The target is the purine-binding chemotaxis protein CheW from a Syntrophomonadaceae bacterium: MTLSDTFNKDTQIVAFNLGTNLFGVDILTVQEIIKVLSITRVPKVGRSIEGVINLRGNVIPIFNLHKRFGITPTEDNNDHRIIVFYFDDIRAGIIVDAVAEVLKIDQDQIEDAGNIYNGIESDFIKGVGKVDDRLMLLLDFRKLFGLT

The starting design was a 73-residue minibinder: MKKRVLLVAFQRPNGDRVRIYRSREDGDLYVAYYPAGQDEDSPKEYYRLDDLPDDEPYEGGEFRLVPPEDEEQ

The predicted pose of the binder on its target:
């Protein structure tokens, strides 16, 4: 008996920035958060795939969400990070401007995203969470990576 | 044992594919490009990753990640 599809009332979210936007993902999908490593370019794969990294022998594709969403990255004051996701035996990463915090959020704090949110396609946004006086776009990384 | 190990697979909606292999012969990474319908054994382009040229014009939509198939049967 597995609880894999159970949505907990106190879901933990890794909150991060792309430009001025606050995003979040379920911490259970995050393998680790690392400083930006040298990314090896992969020709032909398009503009939203930055390339691959070698992390302890694992070759991990890295997506550039700034290009995907048309967001200007912030200047790197040593705050840029790679978030490495692991799920269903797949590893993939994204470059973020900063990791803000890990926080708990209830389902009743999550609202539907609508069609378009700040120029970001709603297909990749699972919902919108309210964090203090800010809005957090809950990212559907599976759709973003093309896994669904 | 195959000569190479598939590590990463990308696919575009039009069926184009890009695959990254590790060669068992030299341990290096190689990129294989397959236009839609191209047989896996006959990539149109096959290069060492570090020797690849700059981007070509982008066509056919965004590439997406595809889980590597299980090759151990």

The site ran from the target's Thr40–Ile49 loop, across strand residues Val59 and Pro61, to Ile90 and Phe145–Leu147. The binder covered it with side chains from four strands and a long C-terminal loop. Nothing here was measured: the complexes were predicted, and their interface scores decided each outcome. Every variant was built on, and compared with, the best design so far, called the parent.

## V18R/R22E

V18R/R22E was predicted to impair binding. On the binder's second strand, Val18 had rested against target Val45, while Arg22 only grazed target Gly57 and Val59. The variant could not be placed reliably. A charge beside Val45 may have been costly, though either swap could be responsible.

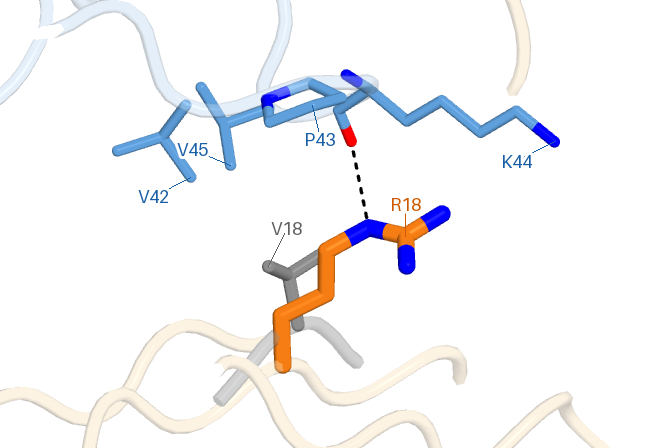
V18R near target Val42 to Val45, with the old side chain gray, the new one orange and the target blue. Here and below, any dashes link polar atoms that lie close in one sampled model; the description keeps to bonds found in a majority of the models.

## L65N/P68F

This pair made a poorer predicted binder. In the binder's long loop, Leu65 had touched target Pro61 and Phe145 and shared a backbone hydrogen bond with the latter; Pro68 had no consistent partner. No dependable complex emerged, perhaps because polar asparagine suited that hydrophobic patch badly.

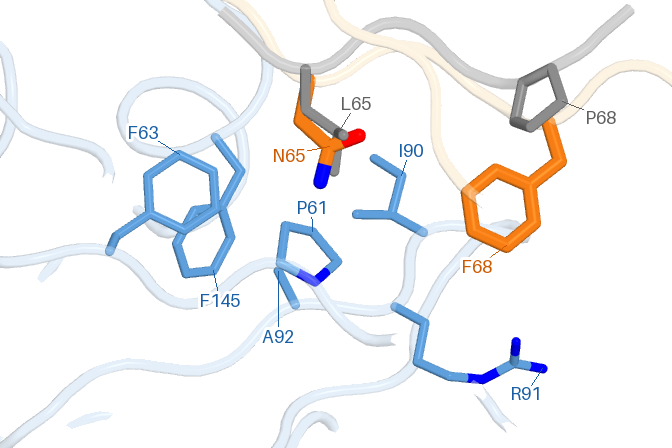
L65N/P68F beside target Pro61, Phe63, Ile90 and Phe145.

## V8Y

V8Y left predicted binding about the same. On the binder's first strand, tyrosine kept valine's contact with target Pro61, reached Val59, and hydrogen-bonded to the backbone of Val59 and Arg91. Binder Leu65 lost touch with Pro61, which may have offset those gains.

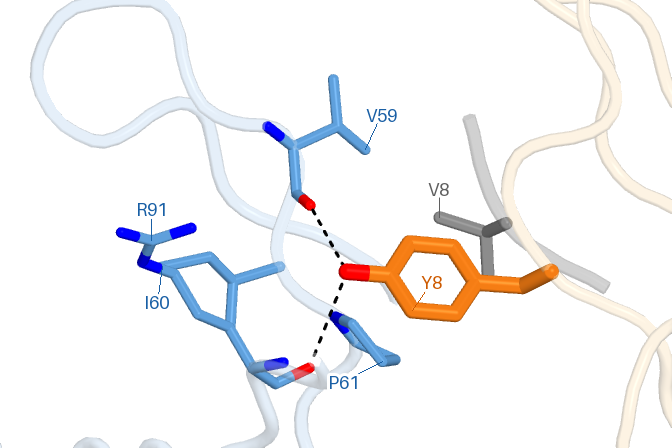
V8Y with target Val59, Pro61 and Arg91.

## Y33D/E45G

With Y33D/E45G, the modelled interaction got weaker. Both binder strand residues had held target Lys44, Tyr33 by lying against it and Glu45 through a salt bridge. The variant's position was uncertain, and an aspartate was probably a poor substitute for the ring and bridge together.

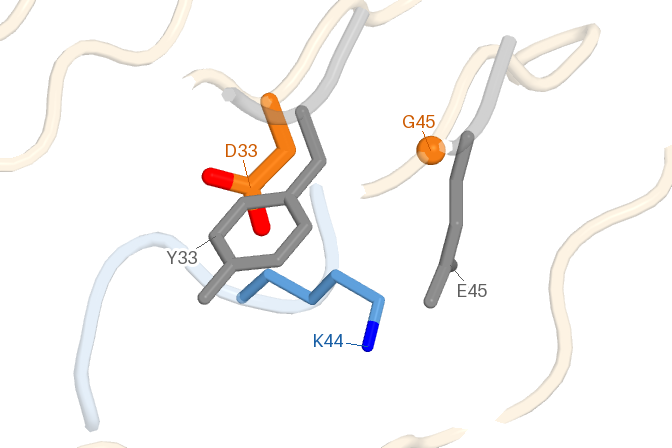
Y33D/E45G around target Lys44.

## Y33F/E62D

Y33F/E62D was expected to make little difference. Binder Phe33 still met target Lys44 and added Pro43, while the shorter Asp62 in the loop preserved a hydrogen bond to target Ser48. Elsewhere the binder gained contacts with target Val52 and Ile90 but let go of Val42. The starting design remained the parent.

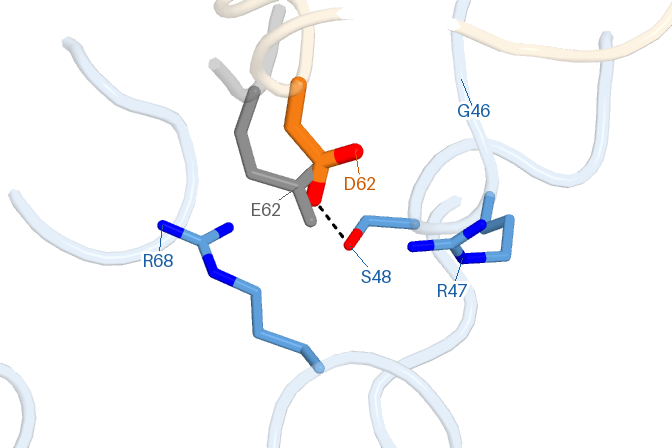
E62D near target Gly46, Arg47, Ser48 and Arg68.

## Y33F/P67N

This combination was predicted to improve binding and became the parent. Binder Phe33 stayed against target Lys44. In the loop, Pro67 had touched target Ile90 and Leu147, whereas Asn67 kept only Ile90. The binder also lost its Val42 contacts, and its Glu69 approached the like-charged target Asp89. These changes do not explain the gain, and neither swap was tested alone.

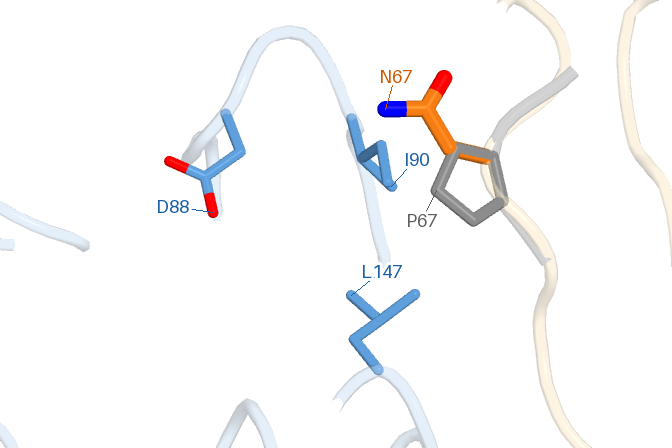
P67N with target Asp88, Ile90 and Leu147.

## V18L/L65N

V18L/L65N was far inferior by the score. It enlarged the binder side chain facing target Val45 and again removed the leucine facing Pro61 and Phe145. No convincing arrangement was found. Two setbacks involving Asn65 suggested that this position needs a hydrophobic residue, although both included a second swap.

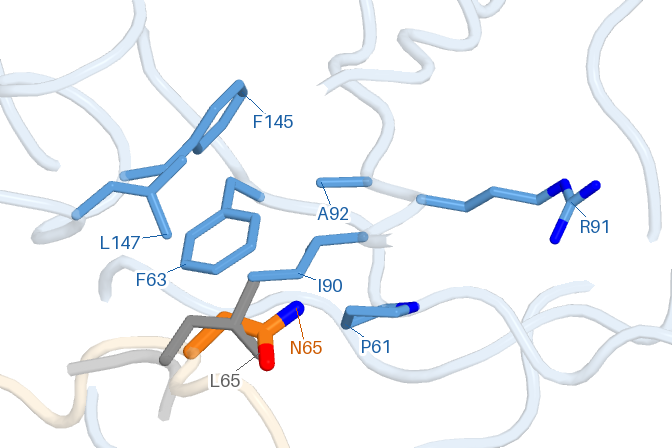
L65N among target Pro61, Phe63, Phe145 and Leu147.

## R22S/E62L

R22S/E62L was expected to hurt a great deal. Binder Arg22 had been marginal to the interface, but Glu62 had hydrogen-bonded to target Ser48, which a leucine side chain cannot do. That loss is the likelier cause, though the model was too uncertain to show new contacts.

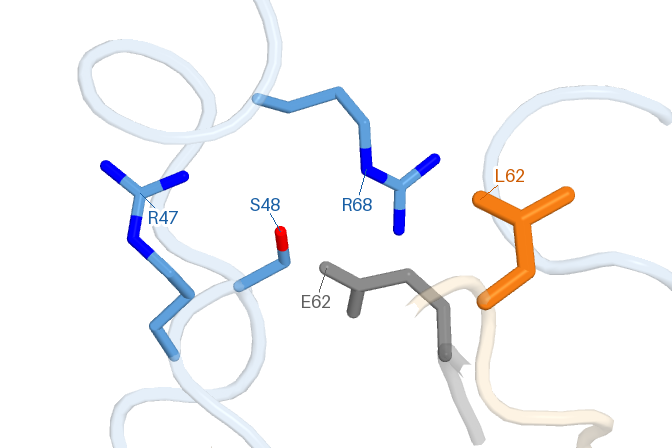
E62L near target Arg47, Ser48 and Arg68, with the variant laid onto the earlier design's pose.

## F63A

F63A produced a far better predicted binder and was carried forward. The binder's loop residue Phe63 had leaned on target Lys44 and Val45. Alanine still touched Val45 and now formed a backbone-to-backbone hydrogen bond with it. Next door, binder Glu62 gained contact with target Gly46 and a hydrogen bond to the Arg47 backbone, while binder Phe33 reached Pro43. Removing the bulky ring apparently let the two loops settle close enough to pair.

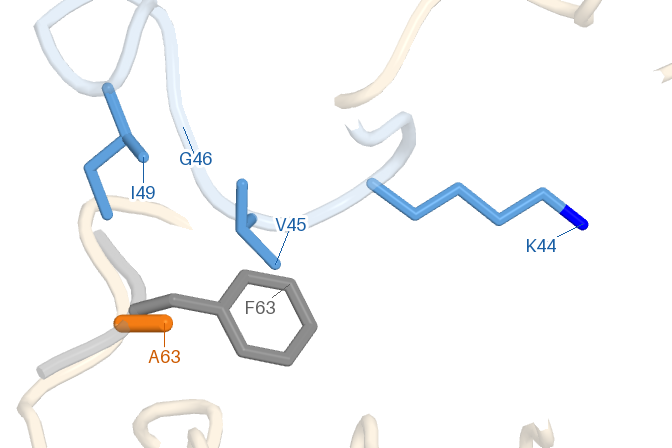
F63A against target Lys44, Val45, Gly46 and Ile49.

## F33K/D55M

The modelled interaction became much weaker with F33K/D55M. Binder Phe33 had covered target Pro43 and Lys44, but lysine held neither consistently and may have been repelled by Lys44. In the binder's loop, Met55 retained aspartate's contact with target Pro43 but gave up its salt bridge to Arg41. Either loss could have mattered.

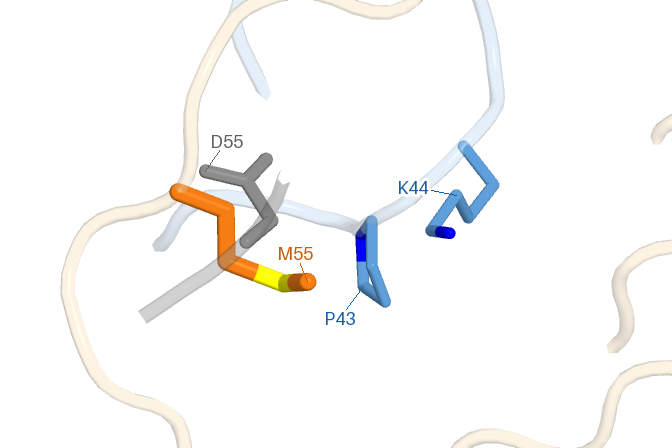
D55M beside target Pro43 and Lys44, with the old binder laid onto the new pose.

## L52Q/A63F

L52Q/A63F was predicted to impair binding severely. The binder's loop residue Leu52 had sat against target Pro43, and glutamine lost that hold. Restoring Phe63 brought back contact with target Lys44 but removed the backbone bond to Val45, and binder Glu62 left Gly46. This mirrored the F63A result, although Gln52 may have added to the damage.

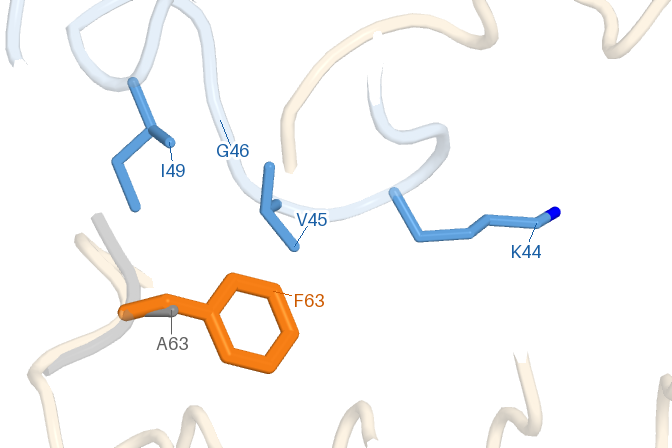
A63F with target Lys44, Val45, Gly46 and Ile49.

## E62D

On its own, E62D scored about level with the parent. Like glutamate, binder Asp62 hydrogen-bonded to target Ser48 and to the backbone of Arg47 and Ser48. Its relationship with target Arg68 changed from simple contact to a salt bridge, without a clear benefit. Either acid seemed to fit, and the parent was kept.

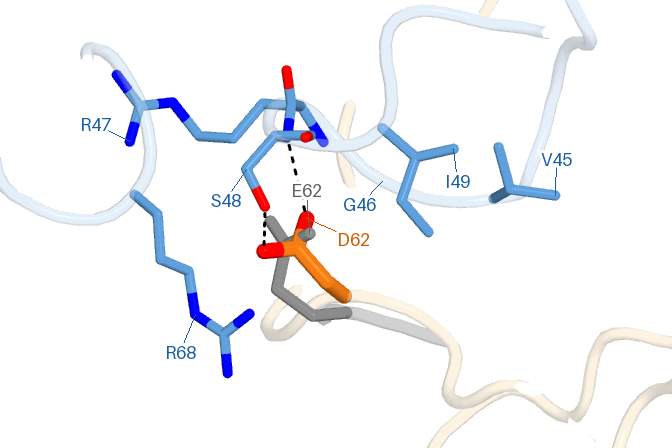
E62D along target Val45 to Ile49 and Arg68.

## E56D/E62D

E56D/E62D was expected to help, and it became the new parent. In this parent's loop, Glu56 had no stable partner, but the shorter Asp56 nestled against target Pro43 and hydrogen-bonded to the Lys44 backbone. Binder Asp62 again kept its hydrogen bonds and bridged to target Arg68. Since E62D alone had been neutral, the gain probably came from Asp56, by itself or in concert with Asp62.

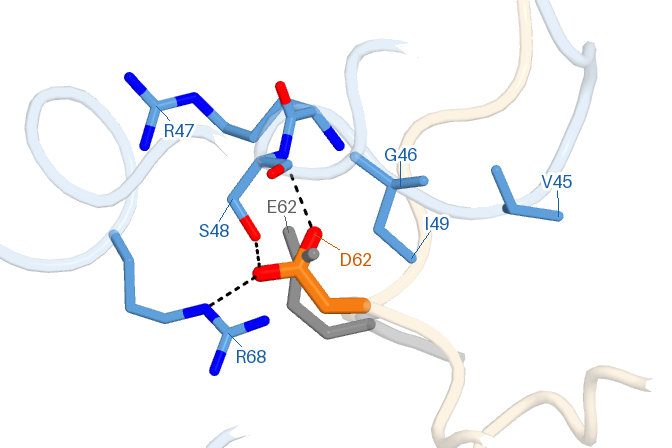
E62D with target Gly46, Arg47, Ser48 and Arg68.

## G61E

Predicted binding hardly moved with G61E. The binder's loop residue Gly61 had only skimmed target Val45 and Gly46, and glutamate merely brushed Val45. Binder Arg12 and Val18 picked up contacts with target Lys44 while Phe33 lost Pro43, for no net advantage.

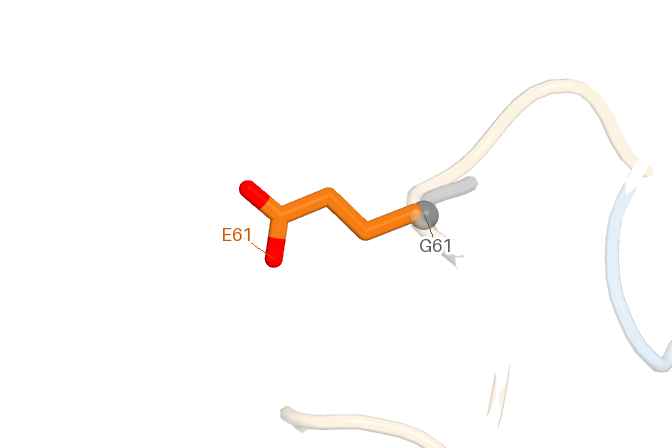
G61E, with no target residue close enough to be drawn.

## E45D/L49Y

E45D/L49Y was neither superior nor inferior by the score. Shortening binder Glu45 broke its salt bridge to target Lys44. In the loop, Tyr49 kept leucine's contact with target Thr40 and added a hydrogen bond to the Arg41 backbone, and binder Arg12 bonded to the Lys44 backbone. Gains and losses may have cancelled, and the parent stood.

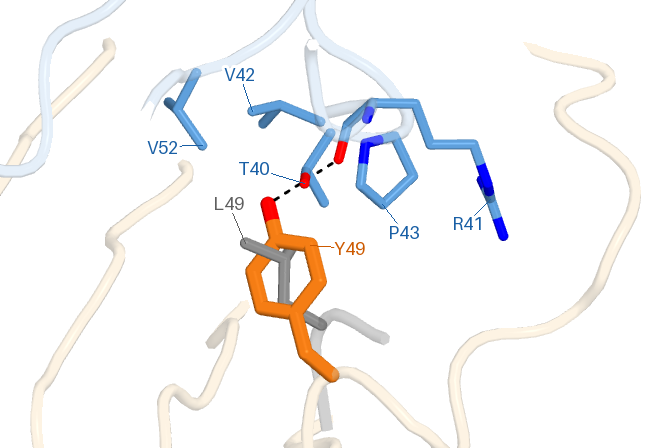
L49Y near target Thr40, Arg41, Val42 and Pro43.

## F10Y/L49V

F10Y/L49V gave a much poorer predicted binder, with no trustworthy placement. On the binder's first strand, Phe10 had lain among target Val45, Ile49 and Pro61, where an added hydroxyl might be crowded or lack a partner. Valine may also have been too short to replace binder Leu49 against target Thr40. The two effects could not be separated.

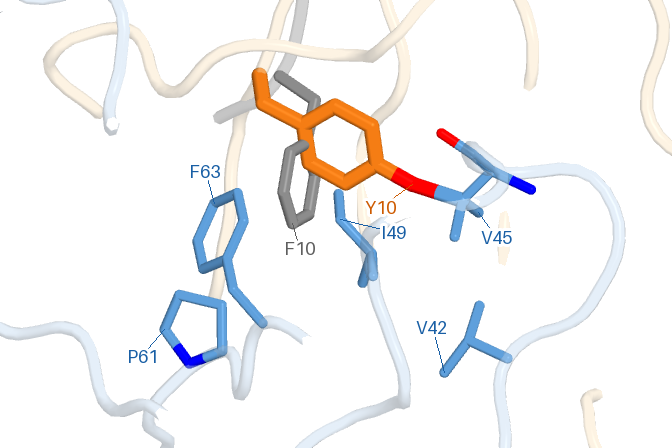
F10Y among target Val42, Val45, Ile49, Pro61 and Phe63.

## The final design

The best design carried Y33F/E56D/E62D/F63A/P67N: MKKRVLLVAFQRPNGDRVRIYRSREDGDLYVAFYPAGQDEDSPKEYYRLDDLPDDDPYEGGDARLVNPEDEEQ

It was a far better predicted binder than the start, with a confidently modelled interface.

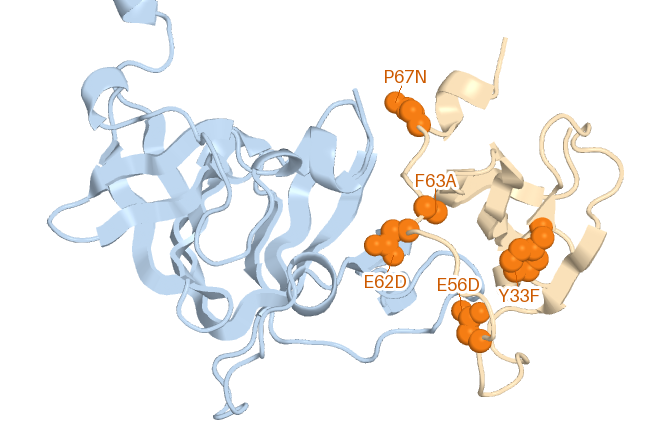
The whole final complex, with the target pale blue, the binder pale orange and the side chains that differ from the start as orange spheres.

## What this target wants

The predictions favored a close fit to the target's Pro43–Ser48 stretch. The clearest lesson was a small residue, alanine, at binder position 63, where the backbone could pair with target Val45. They also favored an acid at binder position 62, facing target Ser48 and Arg68, and probably aspartate at 56, reaching the Lys44 backbone.

Hydrophobic binder residues carried much of the rest: Phe10 and Val18 at target Val45, Leu65 at Pro61 and Phe145, and Leu52 and an aromatic residue at 33 around Pro43 and Lys44. Binder positions 8 and 61 tolerated larger side chains without gain.

The predictions argued against a bulky ring at binder position 63. More tentatively, because those swaps came in pairs, they also disfavored leucine at 62, a charge at 18 or 33, and added polarity at 10, 52 or 65.